Side-chain swaps in a minibinder against cytochrome c

Target, cytochrome c: MAGDGAAIARGAKLYAKHCAACHGARLEGQPNWKSPLPSGRLPAPPHDASGHTWHHPDGVLFRVTKEGAAAIVGGGYESDMPGFGEILGDEDIRAILAFIKSTWPERERAYQAEMSRREREKTQ

Starting minibinder: LDPAILILFDHAYIEADSLPLSDSEKKELEFKYDYFYDQLFESDDPNYWLKEFRKFLKEFVKKWRASQ

This is the structural model for those sequences.
């Protein structure tokens, strides 16, 4: 667990720079985030406990951030969530996720940690 | 677990949850989200459970519309 505080601090800066404009400075997402846009795309959801980010295991969160939602789903799926892999390194993405997790209440953080443990077991 | 399936799962949920549901309808939907998510996550065939969730959502919306 060495470096967790430094990773969180770096993640907070990267989040503010790359994520906050869409996902909110307080991780609150866009206003009316549950209302699909006229295009059918979804507004940026919250990353705090009011959204669904904490339901998903680490592997899922990492891949969506790195590759982007449209690229992952394929088949013409439209999304405004881009992949960040060409401008952020893997450790930068991990730092952003560490920051997001650090803001969650204990229950949500523990749930997500358990889902991540189960994900690792399924992929062995 | 394929992230594509979870993205589609959340999208389908959000479309149903965007409707002006009663409190009891919202509670039912939240319960079903948790139920289907857990089934999907544990399954060797997550696509089956995504399809079952979509079937549930279609009937849920049909019932809501009929009650308007």
């Amino acid at each position: 667990m060495a470096g967790d505080g430094a990773a969180i601090a770096r993640g907070a800066k990267l989040y503010a720079k790359h994520c906050a404009a869409c996902h909110g400075a307080r991780l609150e997402g866009q206003p009316n985030w549950k209302s699909p846009l006229p295009s059918g795309r979804l507004p940026a959801p919250p990353h705090d406990a009011s959204g669904h980010t904490w339901h998903h295991p680490d592997g899922v969160l990492f891949r969506v951030t790195k590759e982007g939602a449209a690229a992952i789903v394929g088949g013409g799926y439209e999304s405004d969530m881009p992949g960040f892999g060409e401008i952020l390194g893997d450790e930068d993405i991990r730092a952003i996720l560490a920051f997001i997790k650090s803001t969650w209440p204990e229950r949500e953080r523990a749930y997500q940690a358990e889902m991540s443990r189960r994900e690792r077991e399924k992929t062995q | 677990l394929d992230p594509a399936i979870l993205i589609l799962f959340d999208h389908a949920y959000i479309e149903a949850d965007s409707l002006p549901l009663s409190d009891s309808e919202k509670k039912e939907l939240e319960f079903k989200y948790d139920y289907f998510y857990d089934q999907l996550f544990e399954s060797d065939d997550p696509n089956y459970w995504l399809k079952e969730f979509r079937k549930f959502l279609k009937e849920f919306v049909k019932k809501w519309r009929a009650s308007q």

Nothing here was measured; every structure and outcome was predicted.

The binder laid two helices across the site. On helix 1, Pro3, Ala4, Leu6, Ile7 and Leu8 covered a largely hydrophobic target patch around Val60, Ile72, Val73 and Tyr77, while Ile14 and Asp17 reached target Lys34. Helix 2 ran past target His52, His55 and His56 toward Met115, Arg118 and Lys122. Each mutant was compared with the baseline, the best design up to that point.

Introducing Leu8Asn+Asp34Glu lowered the predicted affinity. Leu8 had rested on target Val73 and Tyr77, whereas Asn8 only grazed Val73, and neighboring binder residues lost contacts with the same patch. On helix 2, Glu34 gained a salt bridge to target Arg107. The hydrophobic loss may have outweighed it, but the swaps were not separated.

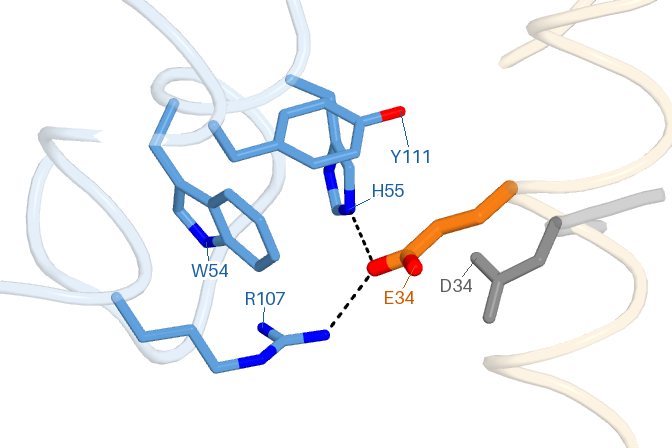
Asp34Glu, with the old side chain gray, the new one orange, and target Trp54, His55, Arg107 and Tyr111 blue. In every panel, a dashed line is a polar contact in that particular model; the discussion ignores those that don't recur across predictions.

After Tyr33Leu+Ser43Glu, the computed affinity was lower. Tyr33 had lain against target His52 and His55, and loop residue Ser43 had just brushed target Lys122. The mutant could not be placed reliably, so its contacts offered no explanation.

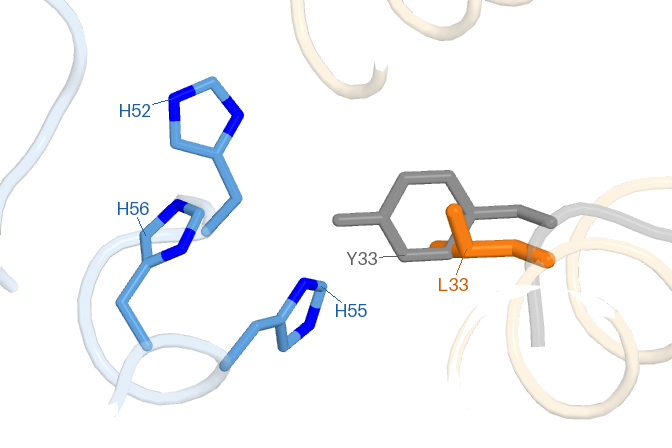
Tyr33Leu beside target His52, His55 and His56.

Phe41Leu was predicted to be detrimental to binding. Near the end of helix 2, Phe41 had nestled among target Pro57, Met115, Arg118, Glu119 and Lys122. Leucine might have filled that space less well, though no dependable bound structure emerged.

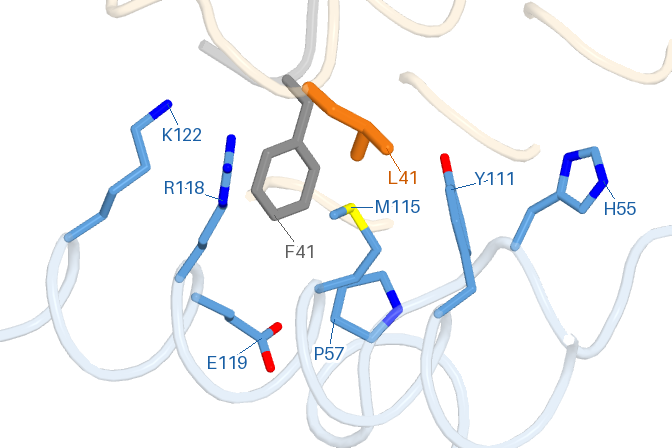
Phe41Leu with target His55, Pro57, Tyr111, Met115, Arg118, Glu119 and Lys122.

For the Ser43Asp mutant, the modelled affinity declined. Despite the positive charge of nearby target Lys122, the aspartate found no steady partner. Binder Tyr33 also lost contact with target His52, for no evident reason.

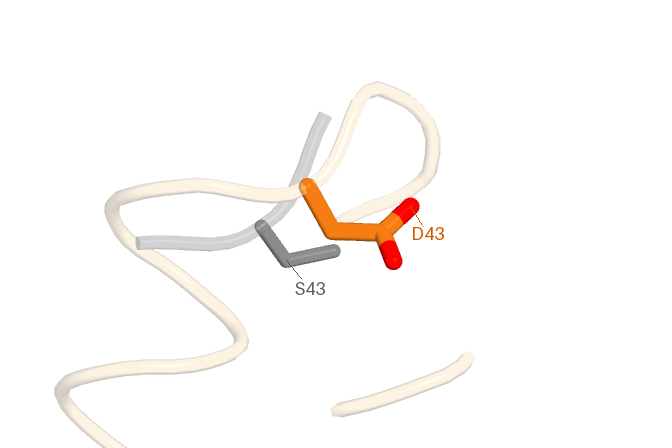
Ser43Asp in the binder loop.

Mutant Phe41Tyr behaved as a compromised binder in the prediction. It added only a hydroxyl to the ring lying between target Pro57 and Met115, yet its placement became uncertain. Burying that polar group may have been costly.

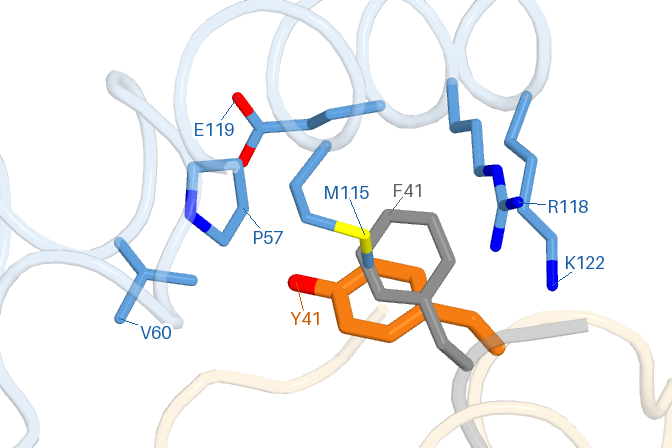
Phe41Tyr among target Pro57, Val60, Met115, Arg118, Glu119 and Lys122.

Predicted binding, given Pro3Phe, dropped. At the start of helix 1, the ring kept proline's contacts with target Val60 and Arg63 but traded Ile72 for Gly59. Binder Leu1 picked up target Glu119, while binder Leu6 left target His56 and Val60, suggesting that the added bulk disturbed how the helix sat.

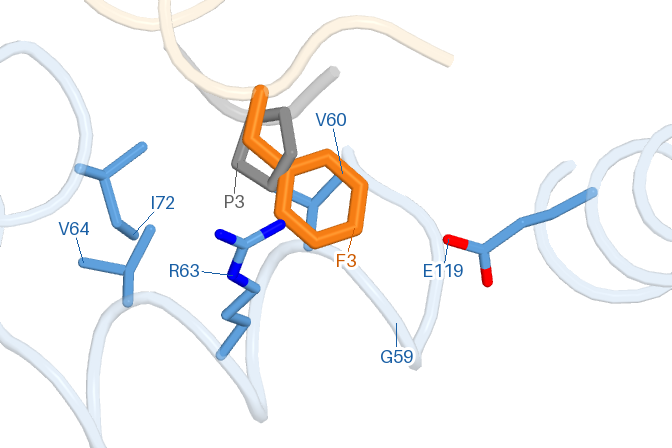
Pro3Phe near target Gly59, Val60, Arg63 and Ile72.

Introducing Tyr13Thr lowered the expected affinity. The helix 1 tyrosine had leaned on target His52. Threonine was perhaps too short to do the same, but the modelled complex was too uncertain to tell.

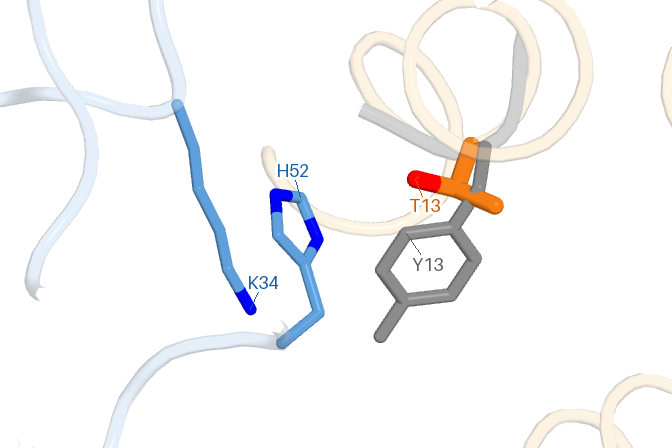
Tyr13Thr with target Lys34 and His52.

After His11Met, the predicted affinity was lower, and no reliable pose was found. Midway along helix 1, His11 had touched target Leu42 and hydrogen-bonded to Tyr77. Methionine offered a hydrophobic surface but was probably a poor substitute in that bond.

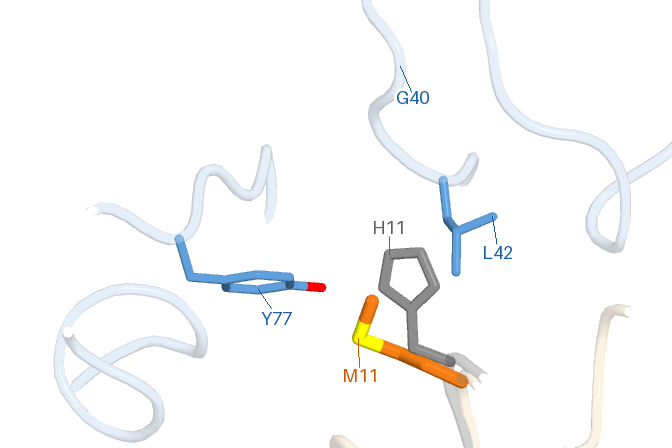
His11Met beside target Gly40, Leu42 and Tyr77.

Ser18Thr was computed to be detrimental relative to the baseline. The helix 1 serine had only skimmed target Lys34 and Pro36, while threonine packed against Lys34. That closer contact did not explain the decline.

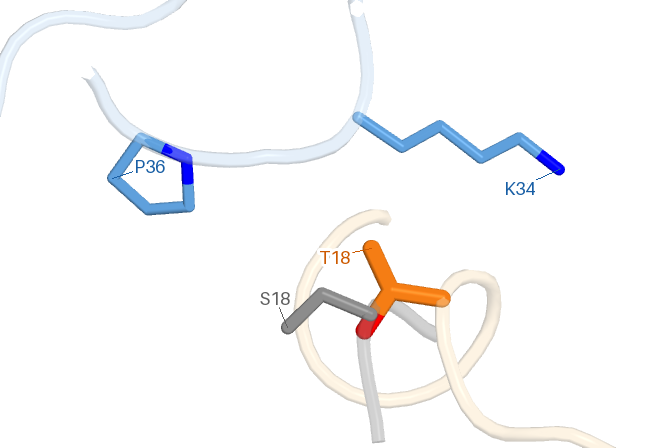
Ser18Thr near target Lys34 and Pro36.

For the Phe41Val mutant, the predicted affinity declined. Valine hardly reached target Met115 and Lys122 and gave up the ring's other contacts. Binder Asp38 lost its salt bridge to target Arg118, and a new hydrogen bond from binder Tyr33 to target His55 apparently did not compensate. The starting design remained the baseline.

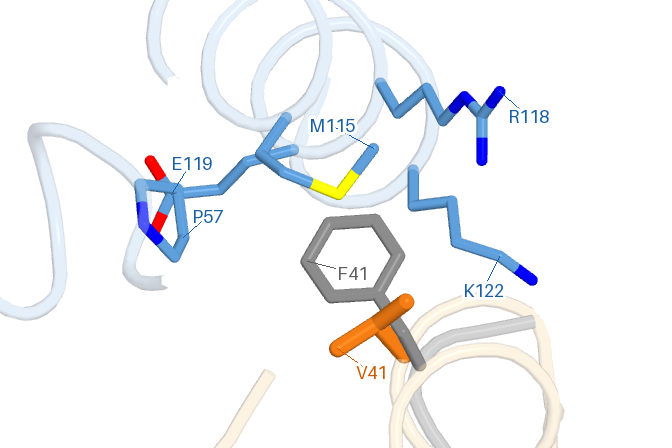
Phe41Val with target Pro57, Met115, Arg118, Glu119 and Lys122.

Mutant Ile14Thr was modelled as a greatly improved binder and became the baseline. Threonine kept isoleucine's contacts with target Trp33, Lys34 and Leu42, and binder Tyr33 gained a hydrogen bond to target His52. A smaller, partly polar side chain may have suited this border between hydrophobic and polar surface, although the contacts changed little for so large a gain.

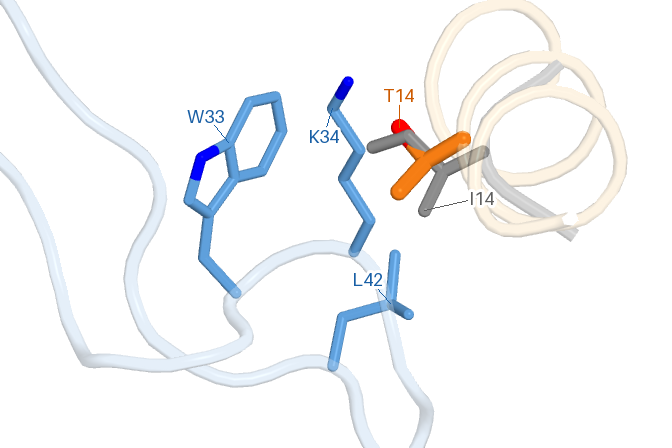
Ile14Thr against target Trp33, Lys34 and Leu42.

Given Asp17Trp, predicted binding dropped sharply. Tryptophan still lay against target Lys34 but could not replace the aspartate's salt bridge, which was probably the main cost. Binder Thr14 also lost target Trp33, binder Ser18 shifted from target Lys34 to Ser35, and the bond from binder Tyr33 to target His52 disappeared.

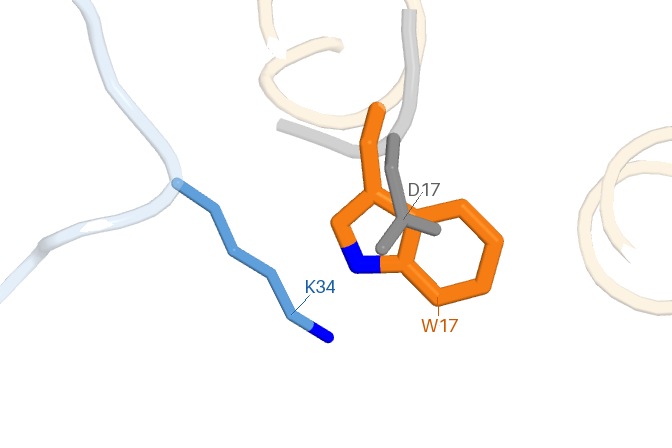
Asp17Trp beside target Lys34.

Introducing His11Phe greatly lowered the computed affinity. Phenylalanine kept target Leu42 but lost both the packing and the hydrogen bond with Tyr77. Together with the methionine result, this suggested that position 11 needed a polar group.

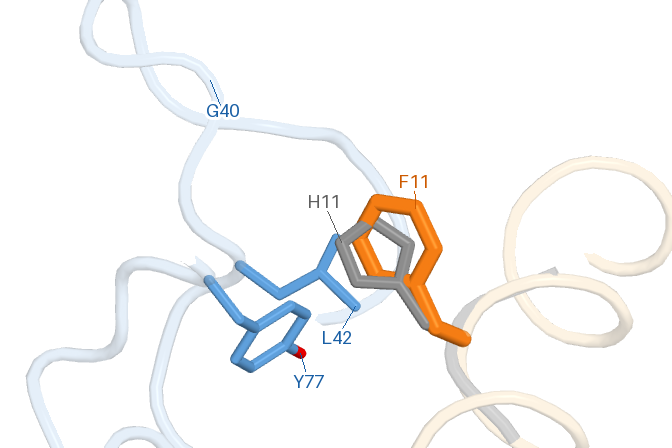
His11Phe with target Gly40, Leu42 and Tyr77.

After Asp34Phe, the predicted affinity was higher, and the swap joined Ile14Thr in the baseline. Aspartate had scarcely met target His55, whereas the ring packed against Trp54, His55 and Tyr111, plausibly burying aromatic surface that had gone unused. Next to it, binder Tyr33 let go of target His52 and hydrogen-bonded to His55.

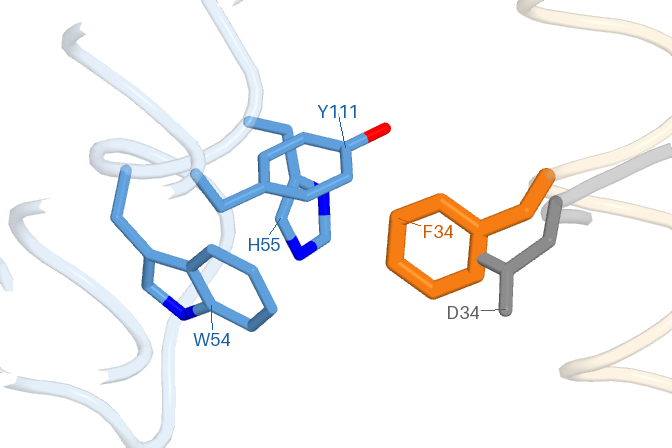
Asp34Phe among target Trp54, His55 and Tyr111.

Tyr33Arg was predicted to be strongly detrimental. Arginine preserved the packing and hydrogen bond with target His55, and binder Asp10 and Thr14 gained bonds to target His52. However, Asp10 lost its bond to target His56, and binder Pro3 and Tyr37 lost packing against target Ile72 and His55, respectively. The tyrosine ring may have helped seat the wider interface in a way that a flexible, charged chain could not.

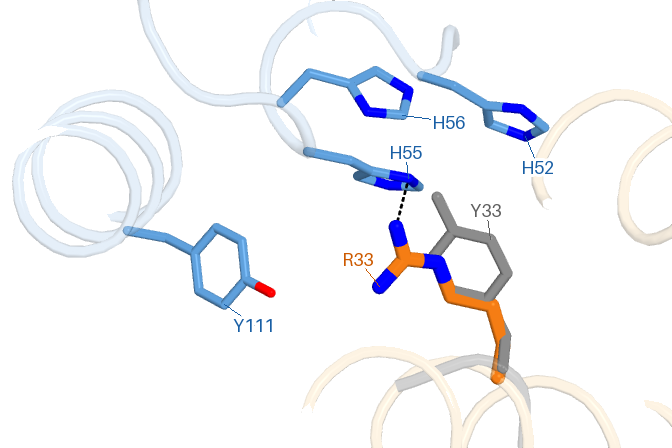
Tyr33Arg near target His52, His55, His56 and Tyr111.

For the Tyr13Trp mutant, the expected affinity declined. The larger ring contacted target Trp33 instead of His52, and binder Thr14 lost its own contact with Trp33, perhaps through crowding. A new hydrogen bond from binder Asp10 to target His52 and packing of binder Glu42 against target Arg118 seemed insufficient to offset this.

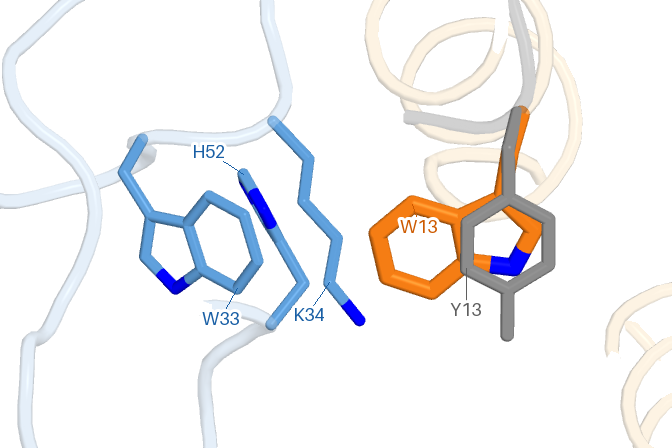
Tyr13Trp with target Trp33, Lys34 and His52.

Mutant Glu42Trp was predicted to bind about as well as the baseline and was not kept. At the end of helix 2, it exchanged a salt bridge with target Arg118 for packing against the same residue, while binder Phe41 lost target Pro57. The gains and losses appeared roughly to cancel.

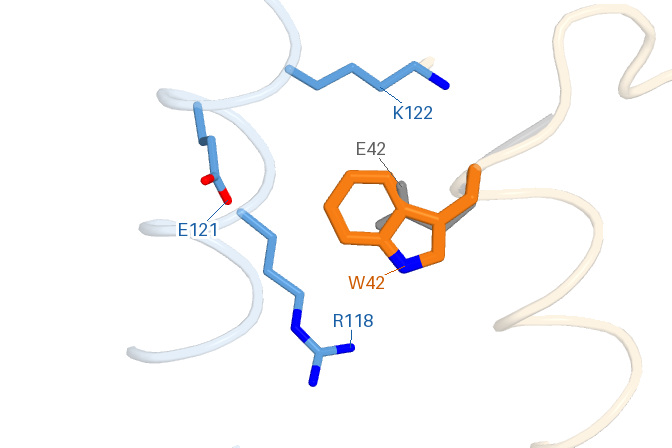
Glu42Trp beside target Arg118, Glu121 and Lys122.

Predicted binding, given His11Arg+Phe41Met, rose, and both swaps were kept. Arg11 retained histidine's contacts with target Leu42 and Tyr77, including the hydrogen bond, and added a bond to the backbone of target Gly40. Met41 kept only target Arg118 from the ring's broad footprint. Binder Asp10 and Thr14 gained bonds to target His52, Asp10 packed against target His56, and Thr14 released target Leu42. The contacts suggested that arginine's reach and the new polar network made up for the lost ring, but neither swap was tested alone, so neither could be credited.

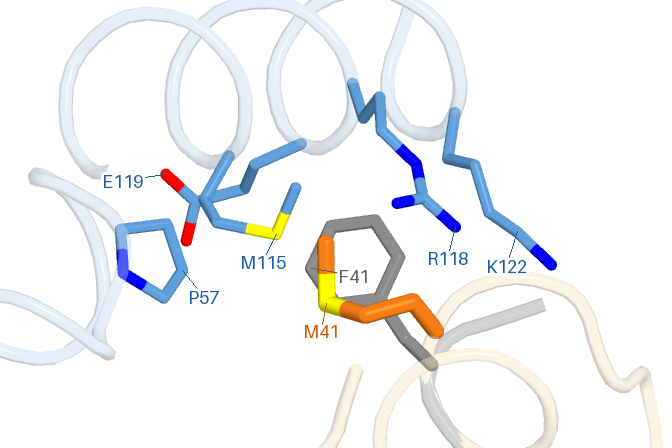
Phe41Met with target Pro57, Met115, Arg118, Glu119 and Lys122.

The best design carried His11Arg+Ile14Thr+Asp34Phe+Phe41Met and was predicted to bind far better than the start.

Final sequence: LDPAILILFDRAYTEADSLPLSDSEKKELEFKYFYFYDQLMESDDPNYWLKEFRKFLKEFVKKWRASQ

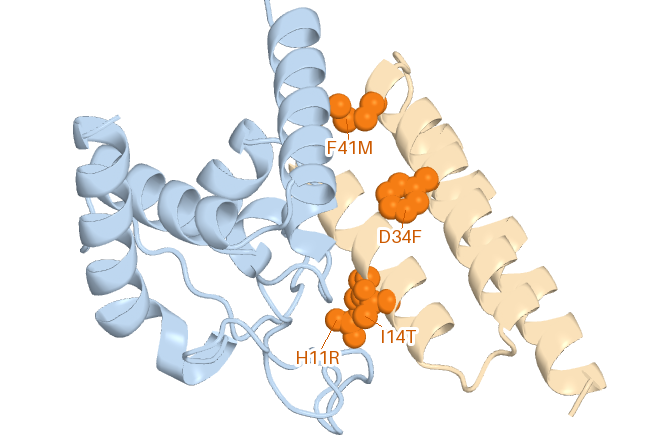
The final complex, with the target pale blue, the binder pale orange and the changed side chains as orange spheres.

On binder helix 1, the predictions favored compact hydrophobic residues at positions 3, 4, 6, 7 and 8, covering the target patch around Val60, Ile72 and Val73. Farther along, they favored polar groups: Asp10 between target His52 and His56, a hydrogen-bonding residue such as arginine or histidine at 11 for target Tyr77, threonine at 14, and an acid at 17 for target Lys34. Tyrosine at 13, against target His52, fared better than either a smaller or a larger replacement.

On helix 2, they favored aromatic Tyr33, Phe34 and Tyr37 around target His55, with Asp38 and Glu42 pairing with target Arg118, although tryptophan served about equally at 42. At 41, phenylalanine outperformed leucine, tyrosine and valine, and methionine was seen only alongside Arg11. The changes most to avoid, by these predictions, were replacing the acid at 17 or the polar group at 11 with a hydrophobic ring, and putting arginine at 33. Phenylalanine at 3, threonine at 18 and aspartate at 43 were also disfavored.